Q: What is the target?

A: ThiS from Verrucomicrobiota, a small sulfur carrier protein of thiamine biosynthesis. The site spans an exposed strand, a neighbouring helix and the loop after it.

Q: The target sequence is MSDKIHITANGKPYVIAAQATLPEFLDTLGLAPERVVVERNREALTPAETLKATLANGDNLEIVRIVAGG

The starting binder, a nanobody, is EVQLQASGGGLVQAGGSLRLSCAASGSVLSLEVVAWYRQSPGKERELVAKSIARGTIYADSVKGRFTISNDAAKNTVDLQMNSLKPEDTAVYYCNADAQYEEDDVLYIDDVWGQGTQVTVSS

A model of the two together, with the target as the first chain:
């Protein structure tokens, strides 16, 4: 696998494998997909969309952990 | 460039224990999605244990006998193998997603260690 894509997550640039899924990327950051809210390219994703999303070159992500009240 | 170094294999009698260790070299910020695989002669490589943020997955054949663990301070991943059986004989490979930084860019690469032979005699 020689193909790579360039994305930005929380303001930091990343180089990752092409066709990476969003859940796979979150796993590589130590984040459980069901415990975050993701905004991709200024569009908030639903939980179902987060589990199905595939990342593309140039994607811009804002990832926020869901913090229980306590 | 990040590389993994696996160690701890060897010859052991059935019922014995071994501890495999896998260490990252280079300027690694973190190891994530850490795993151990094994390959026996004539078989395909199979997952033994995998640790992700949600928890740890073990192959059914090793549950209760093997424990994967990591030491974030040393960037190492270990596999404690107890109650070893001849059918555990295999080459064991560690695998992880390694995060590192180069020129202010974060890279996440799928990296593999060299195999380490485990031989369990009866």
């Amino acid at each position: 696998m020689s193909d790579k894509i360039h994305i930005t997550a929380n303001g930091k640039p990343y180089v990752i494998a092409a066709q990476a899924t969003l859940p796979e990327f979150l796993d590589t950051l130590g984040l459980a997909p069901e415990r975050v809210v993701v905004e991709r390219n200024r569009e908030a994703l639903t939980p179902a969309e987060t589990l199905k999303a595939t990342l593309a070159n140039g994607d811009n992500l804002e990832i926020v952990r869901i913090v229980a009240g306590g | 460039e990040v590389q993994l170094q696996a160690s701890g294999g060897g010859l052991v009698q059935a019922g014995g224990s071994l501890r495999l260790s896998c260490a990252a070299s280079g300027s690694v910020l973190s190891l994530e999605v850490v795993a151990w695989y094994r390959q026996s002669p004539g078989k395909e490589r199979e997952l033994v244990a995998k640790s992700i943020a949600r928890g740890t997955i073990y192959a059914d054949s090793v549950k209760g006998r093997f424990t994967i663990s990591n030491d974030a301070a040393k960037n190492t991943v270990d596999l404690q193998m107890n109650s070893l059986k001849p059918e555990d004989t295999a080459v064991y490979y560690c695998n992880a997603d390694a995060q590192y930084e180069e020129d202010d860019v974060l890279y996440i690469d799928d990296v593999w260690g060299q195999g380490t032979q485990v031989t369990v005699s009866s």

How do they meet?

A: Numbering each chain sequentially, the nanobody's CDR3 pairs with the target strand around P13 to V15, CDR1 rests against the target helix at D27 and T28, and CDR2 reaches the loop. Nothing here has been made or tested; structures and outcomes alike are computed.

Q: Each design modifies the incumbent, the best nanobody so far. Take I52Y in CDR2, where isoleucine only grazes target D27. Is predicted binding less or more avid?

A: Much more avid, so this becomes the incumbent. Y52 packs against D27, and binder E32 gains contact with target G30. The broad ring probably fills space that isoleucine leaves open.

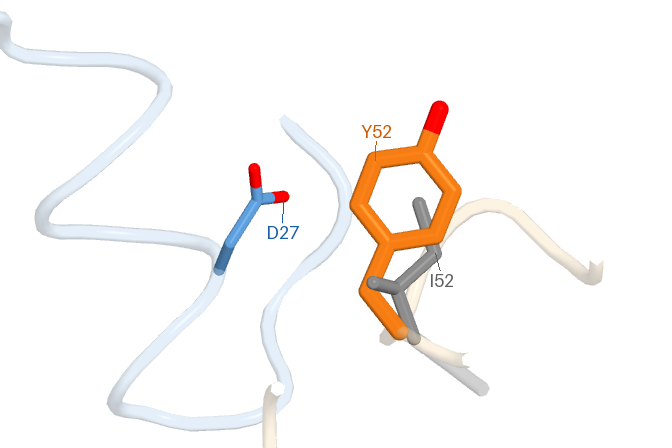
I52Y beside target D27, with the old side chain gray, the new one orange and target residues blue. In every panel, a dashed line is a polar contact in that particular model; only those that persist from model to model count as bonds in the text.

Q: In CDR2, R54 forms a salt bridge with target D27 and lies against A32 and P33. Is R54G predicted to bind more strongly?

A: No, far more weakly, and no reliable pose emerges. Glycine presumably forfeits both the charge pairing and the packing.

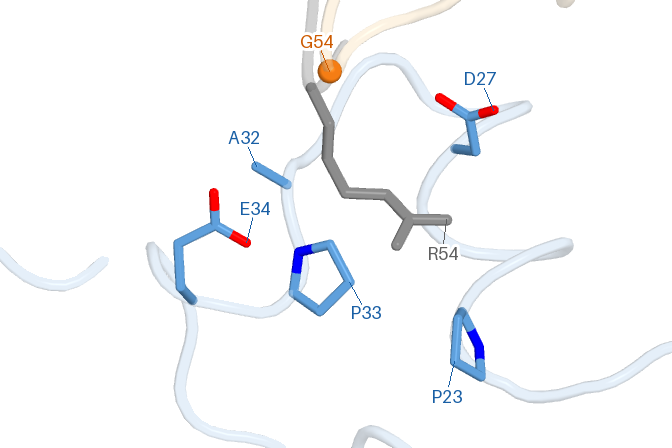
R54G with target D27, A32 and P33.

Q: E32I/Y52H/R54K/Y107F changes binder residues touching target T28 and G30, D27, D27 and the loop, and V15, respectively. Is predicted binding diminished?

A: Yes, greatly. The binder's placement is uncertain, so the cause is unclear, though lysine's retained charge does not rescue this combination.

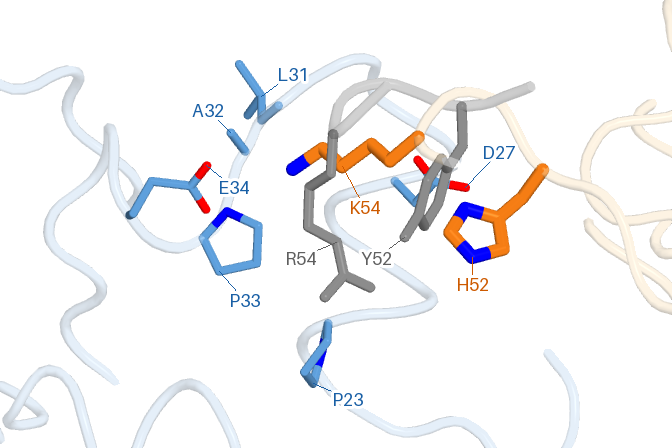
R54K and Y52H near target D27, A32 and P33.

Q: What verdict would you give Y52T, replacing the ring against target D27?

A: Unfavourable; predicted binding goes down. Threonine scarcely reaches D27, and binder E32 loses target G30. A short, branched side chain seems too small here.

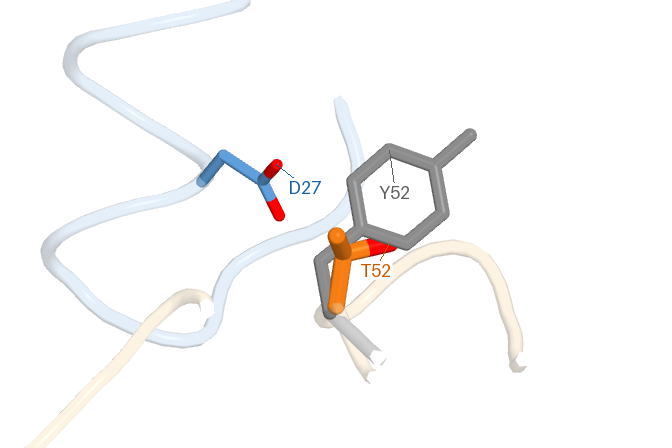
Y52T beside target D27.

Q: In CDR3, L106 packs against target K12 and Y14 and makes backbone hydrogen bonds with P13 and V15. Should L106A bind less or more avidly?

A: Far less avidly, by prediction. The hydrogen bonds and Y14 contact survive, but packing on K12 disappears, as does binder E32's contact with G30. Binder E101 gains a salt bridge with K12, apparently a poor replacement for leucine's nonpolar bulk.

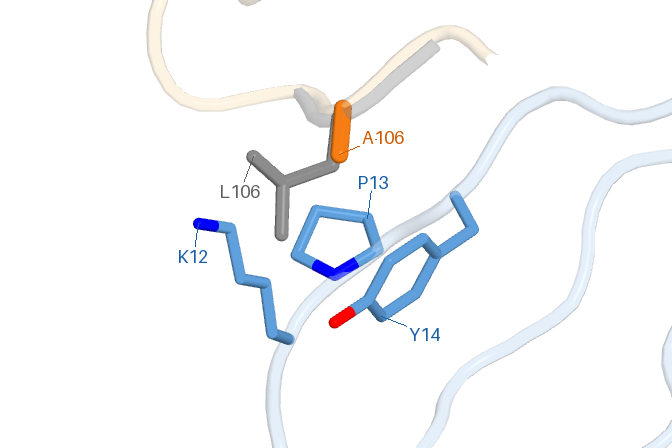
L106A with target K12, P13 and Y14.

Q: E32D/Y52R/L106F/I108G alters three contacts already discussed, plus I108, which nestles among target Y14, I16, F25 and T28 and hydrogen-bonds to V15's backbone. Is it a stronger binder?

A: No, it is predicted to be much weaker, with no dependable pose. Stripping away the I108 side chain is a plausible cause, but the substitutions cannot be separated.

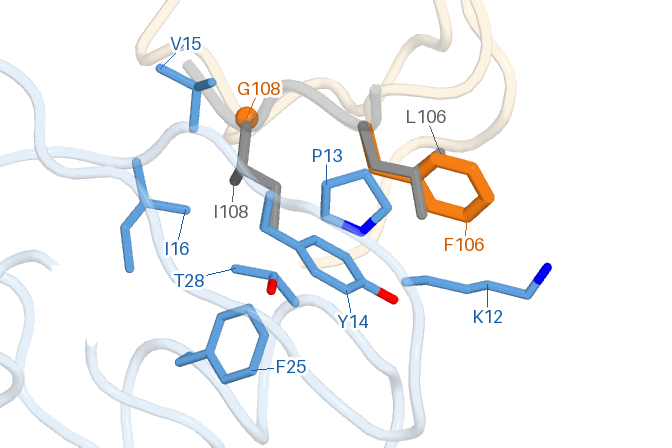
L106F and I108G with target K12, Y14, I16, F25 and T28.

Q: I108L puts an isomer into that same hydrophobic patch. Is modelled binding diminished?

A: Yes, sharply. Leucine still touches target I16, F25 and T28, but loses Y14 and the V15 hydrogen bond. Isoleucine's branching near the backbone probably suits both the patch and the strand pairing.

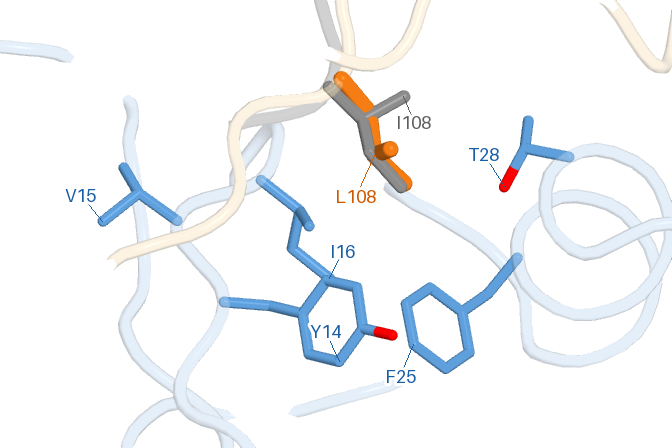
I108L among target Y14, V15, I16, F25 and T28.

Q: V105, in CDR3, rests on target P13. What is the verdict on V105A?

A: Unfavourable; computed binding falls. Alanine still touches P13, likely with less surface, and binder E32 loses target G30.

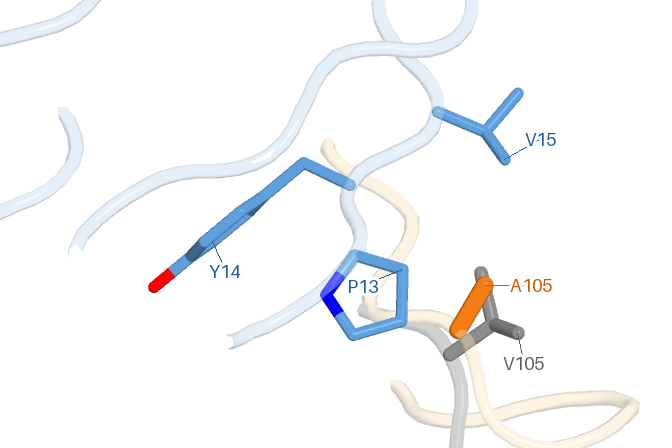
V105A near target P13, Y14 and V15.

Q: E32, in CDR1, packs against target T28 and G30. Is E32N expected to bind less or more avidly?

A: More avidly, making it the incumbent. Asparagine keeps both contacts and adds a hydrogen bond to T28's backbone. Its amide can donate to the carbonyls exposed at a helix end, which a charged glutamate cannot.

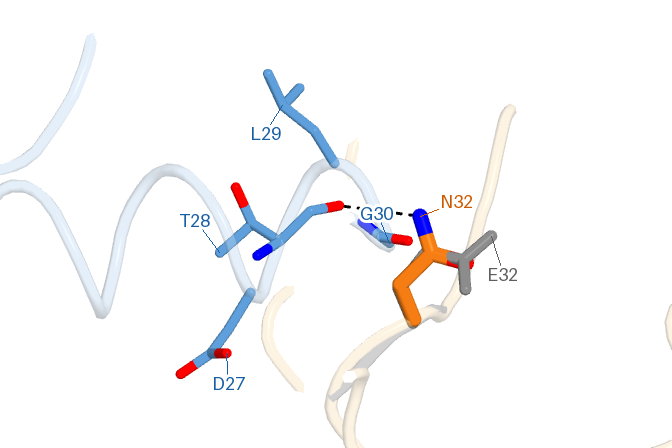
E32N with target D27, T28, L29 and G30.

Q: Consider S30Q/V33N/R54V/I108L. In CDR1, S30 brushes target T28, and V33 packs against D27 and T28; R54 holds D27 and the loop, and I108 fills the patch. Is predicted binding stronger?

A: No, far weaker, without a trustworthy pose. I108L is already costly alone and valine cannot form the salt bridge, so this reveals little about the CDR1 substitutions.

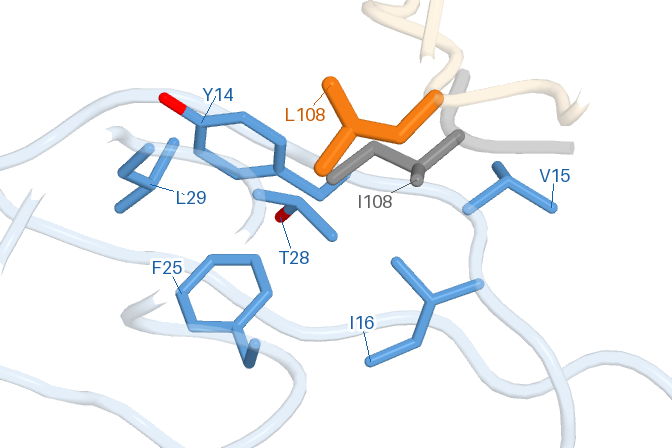
I108L with target Y14, I16, F25 and T28.

Q: Y107, in CDR3, lies against target V15. Is binding diminished in Y107F?

A: No, predicted binding is about the same, and the incumbent stays. Phenylalanine keeps the contact, suggesting the hydroxyl is dispensable.

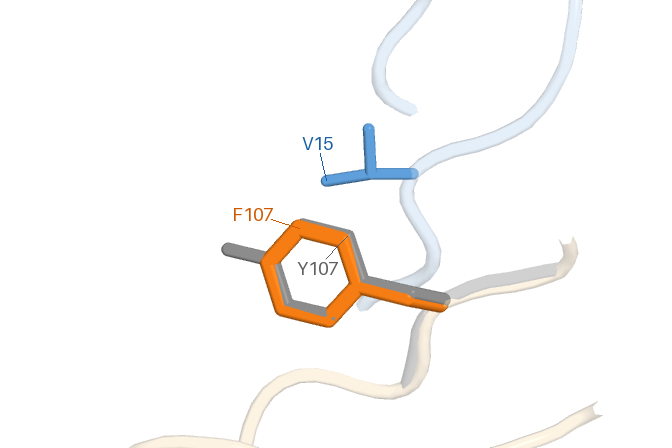
Y107F against target V15.

Q: D97A/Q99T/D104Y/Y107F lies wholly in CDR3. D97 packs against target T28, Q99 skims Y14, T28 and L29, D104 skims P13, and Y107 touches V15. Your verdict?

A: Favourable; predicted binding rises, and all four carry forward. A97 and F107 keep their contacts, while T99 only grazes T28 and Y104 only grazes P13. Binder A53 gains target A32 and binder V105 gains Y14, though binder N32 loses G30. Removing two negative charges may help, but no single substitution can take the credit.

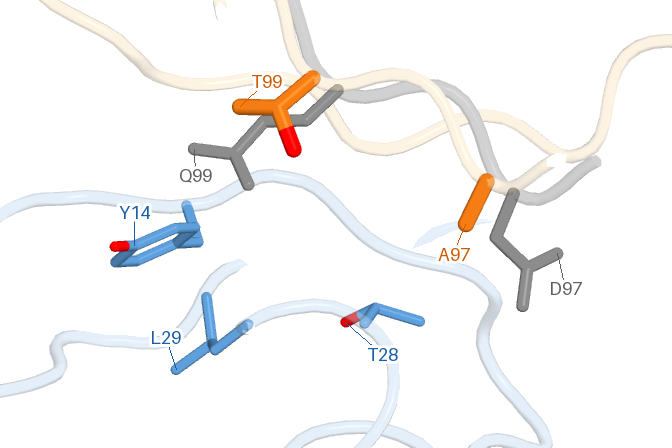
D97A and Q99T near target Y14, T28 and L29.

Q: Is I108T expected to bind less or more avidly, given isoleucine's hold on target Y14, I16, F25 and T28?

A: Far less avidly. Threonine keeps the V15 hydrogen bond but packs only against T28, which binder V33 no longer touches. Branching alone seems insufficient without hydrophobic bulk.

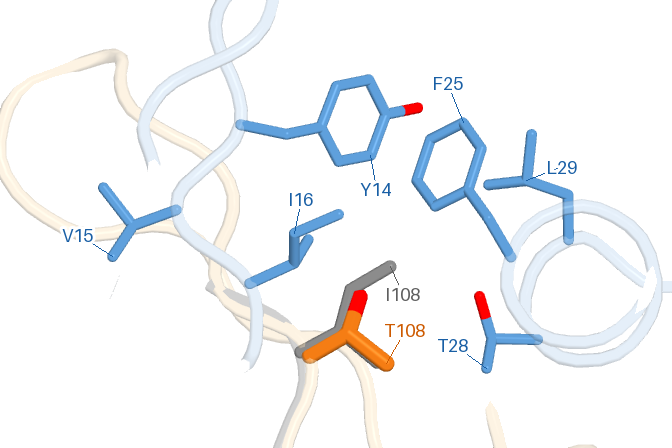
I108T among target Y14, V15, I16, F25 and T28.

Q: Take L29R/N32K/A97D/F107Y. Binder L29 has no consistent contact, N32 hydrogen-bonds to target T28, A97 touches T28, and F107 touches V15. Is it a stronger binder?

A: No, much weaker in the prediction. R29 approaches the like charge of target K12, K32 touches T28 without the hydrogen bond, and binder A53 loses target A32. D97 and Y107 keep their contacts. Repulsion and the missing bond may both contribute.

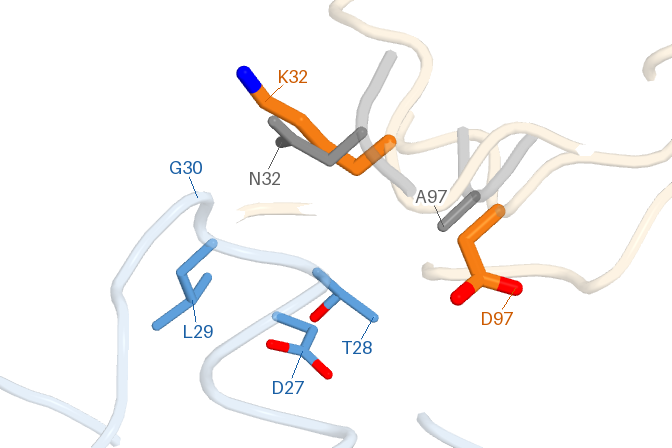
N32K and A97D near target D27, T28 and G30.

Q: V33 packs against target D27 and T28. Is predicted binding diminished in V33T?

A: Yes, greatly. Threonine gains a hydrogen bond to D27 but loses the packing on both residues. Nonpolar contact appears more valuable here.

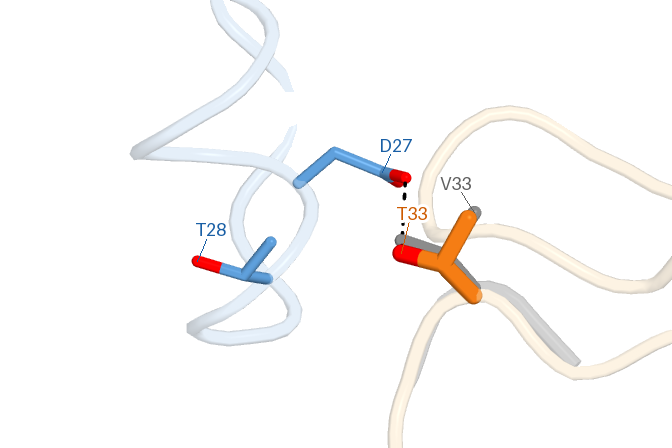
V33T beside target D27 and T28.

Q: What verdict would you give Y52R, replacing the ring on target D27?

A: Very unfavourable; predicted binding drops steeply. R52 packs against D27 without forming a salt bridge, while binder R54 switches its own from D27 to target E34. The added arginine may disrupt the existing pairing.

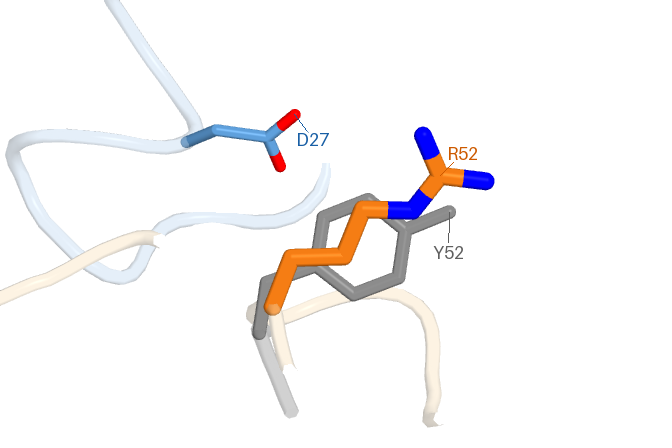
Y52R beside target D27.

Q: R54 bridges to target D27 and covers A32 and P33. Should R54P bind less or more avidly?

A: Far less avidly, by prediction, and no pose is credible. Like glycine, proline lacks arginine's charge and reach, and it may also distort CDR2.

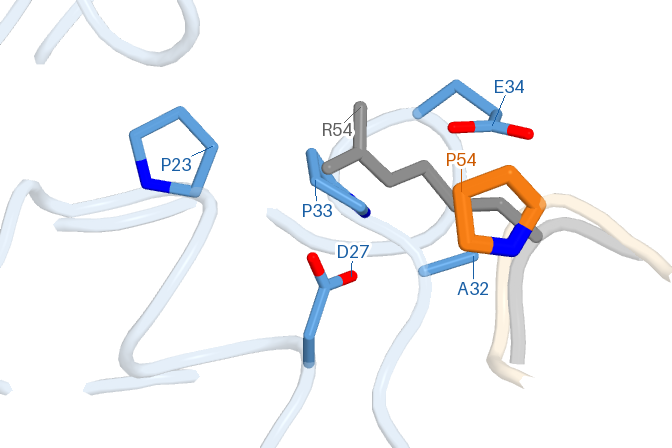
R54P laid onto the earlier design's pose, near target D27, A32 and P33.

Q: Which design is best overall?

A: The one carrying E32N/I52Y/D97A/Q99T/D104Y/Y107F. It has a confidently modelled interface and is predicted to bind far better than the start.

Its sequence is EVQLQASGGGLVQAGGSLRLSCAASGSVLSLNVVAWYRQSPGKERELVAKSYARGTIYADSVKGRFTISNDAAKNTVDLQMNSLKPEDTAVYYCNAAATYEEDYVLFIDDVWGQGTQVTVSS

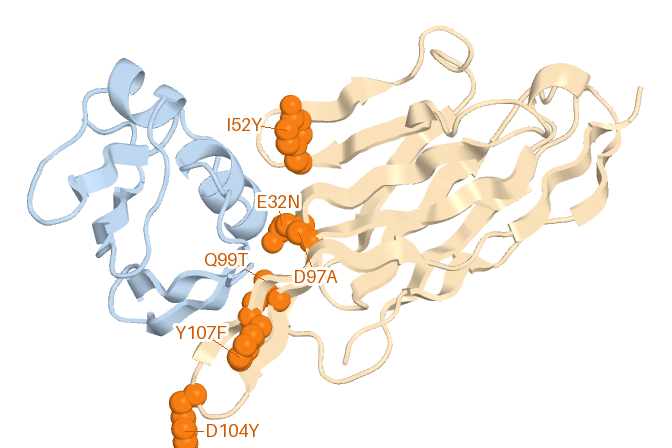
The final complex, with the target pale blue, the binder pale orange and side chains differing from the start as orange spheres.

Q: What does this target want from a binder?

A: Along the target strand, the predictions favor backbone pairing through binder positions 106 and 108, with isoleucine at 108 filling the hydrophobic patch, leucine at 106, valine at 105 and either tyrosine or phenylalanine at 107. Binder D109 keeps a salt bridge with target K4, though its worth is untested.

At the helix and loop, they favor tyrosine at 52 and arginine at 54 around target D27, nonpolar valine at 33, and asparagine at 32 bonding to T28's backbone. Binder A97, T99 and Y104 are supported only as a group.

They argue against shrinking the nonpolar contacts, putting leucine at 108 or threonine at 33 or 108, removing R54, or adding a second arginine at 52. More tentatively, avoid positive charge near target K12.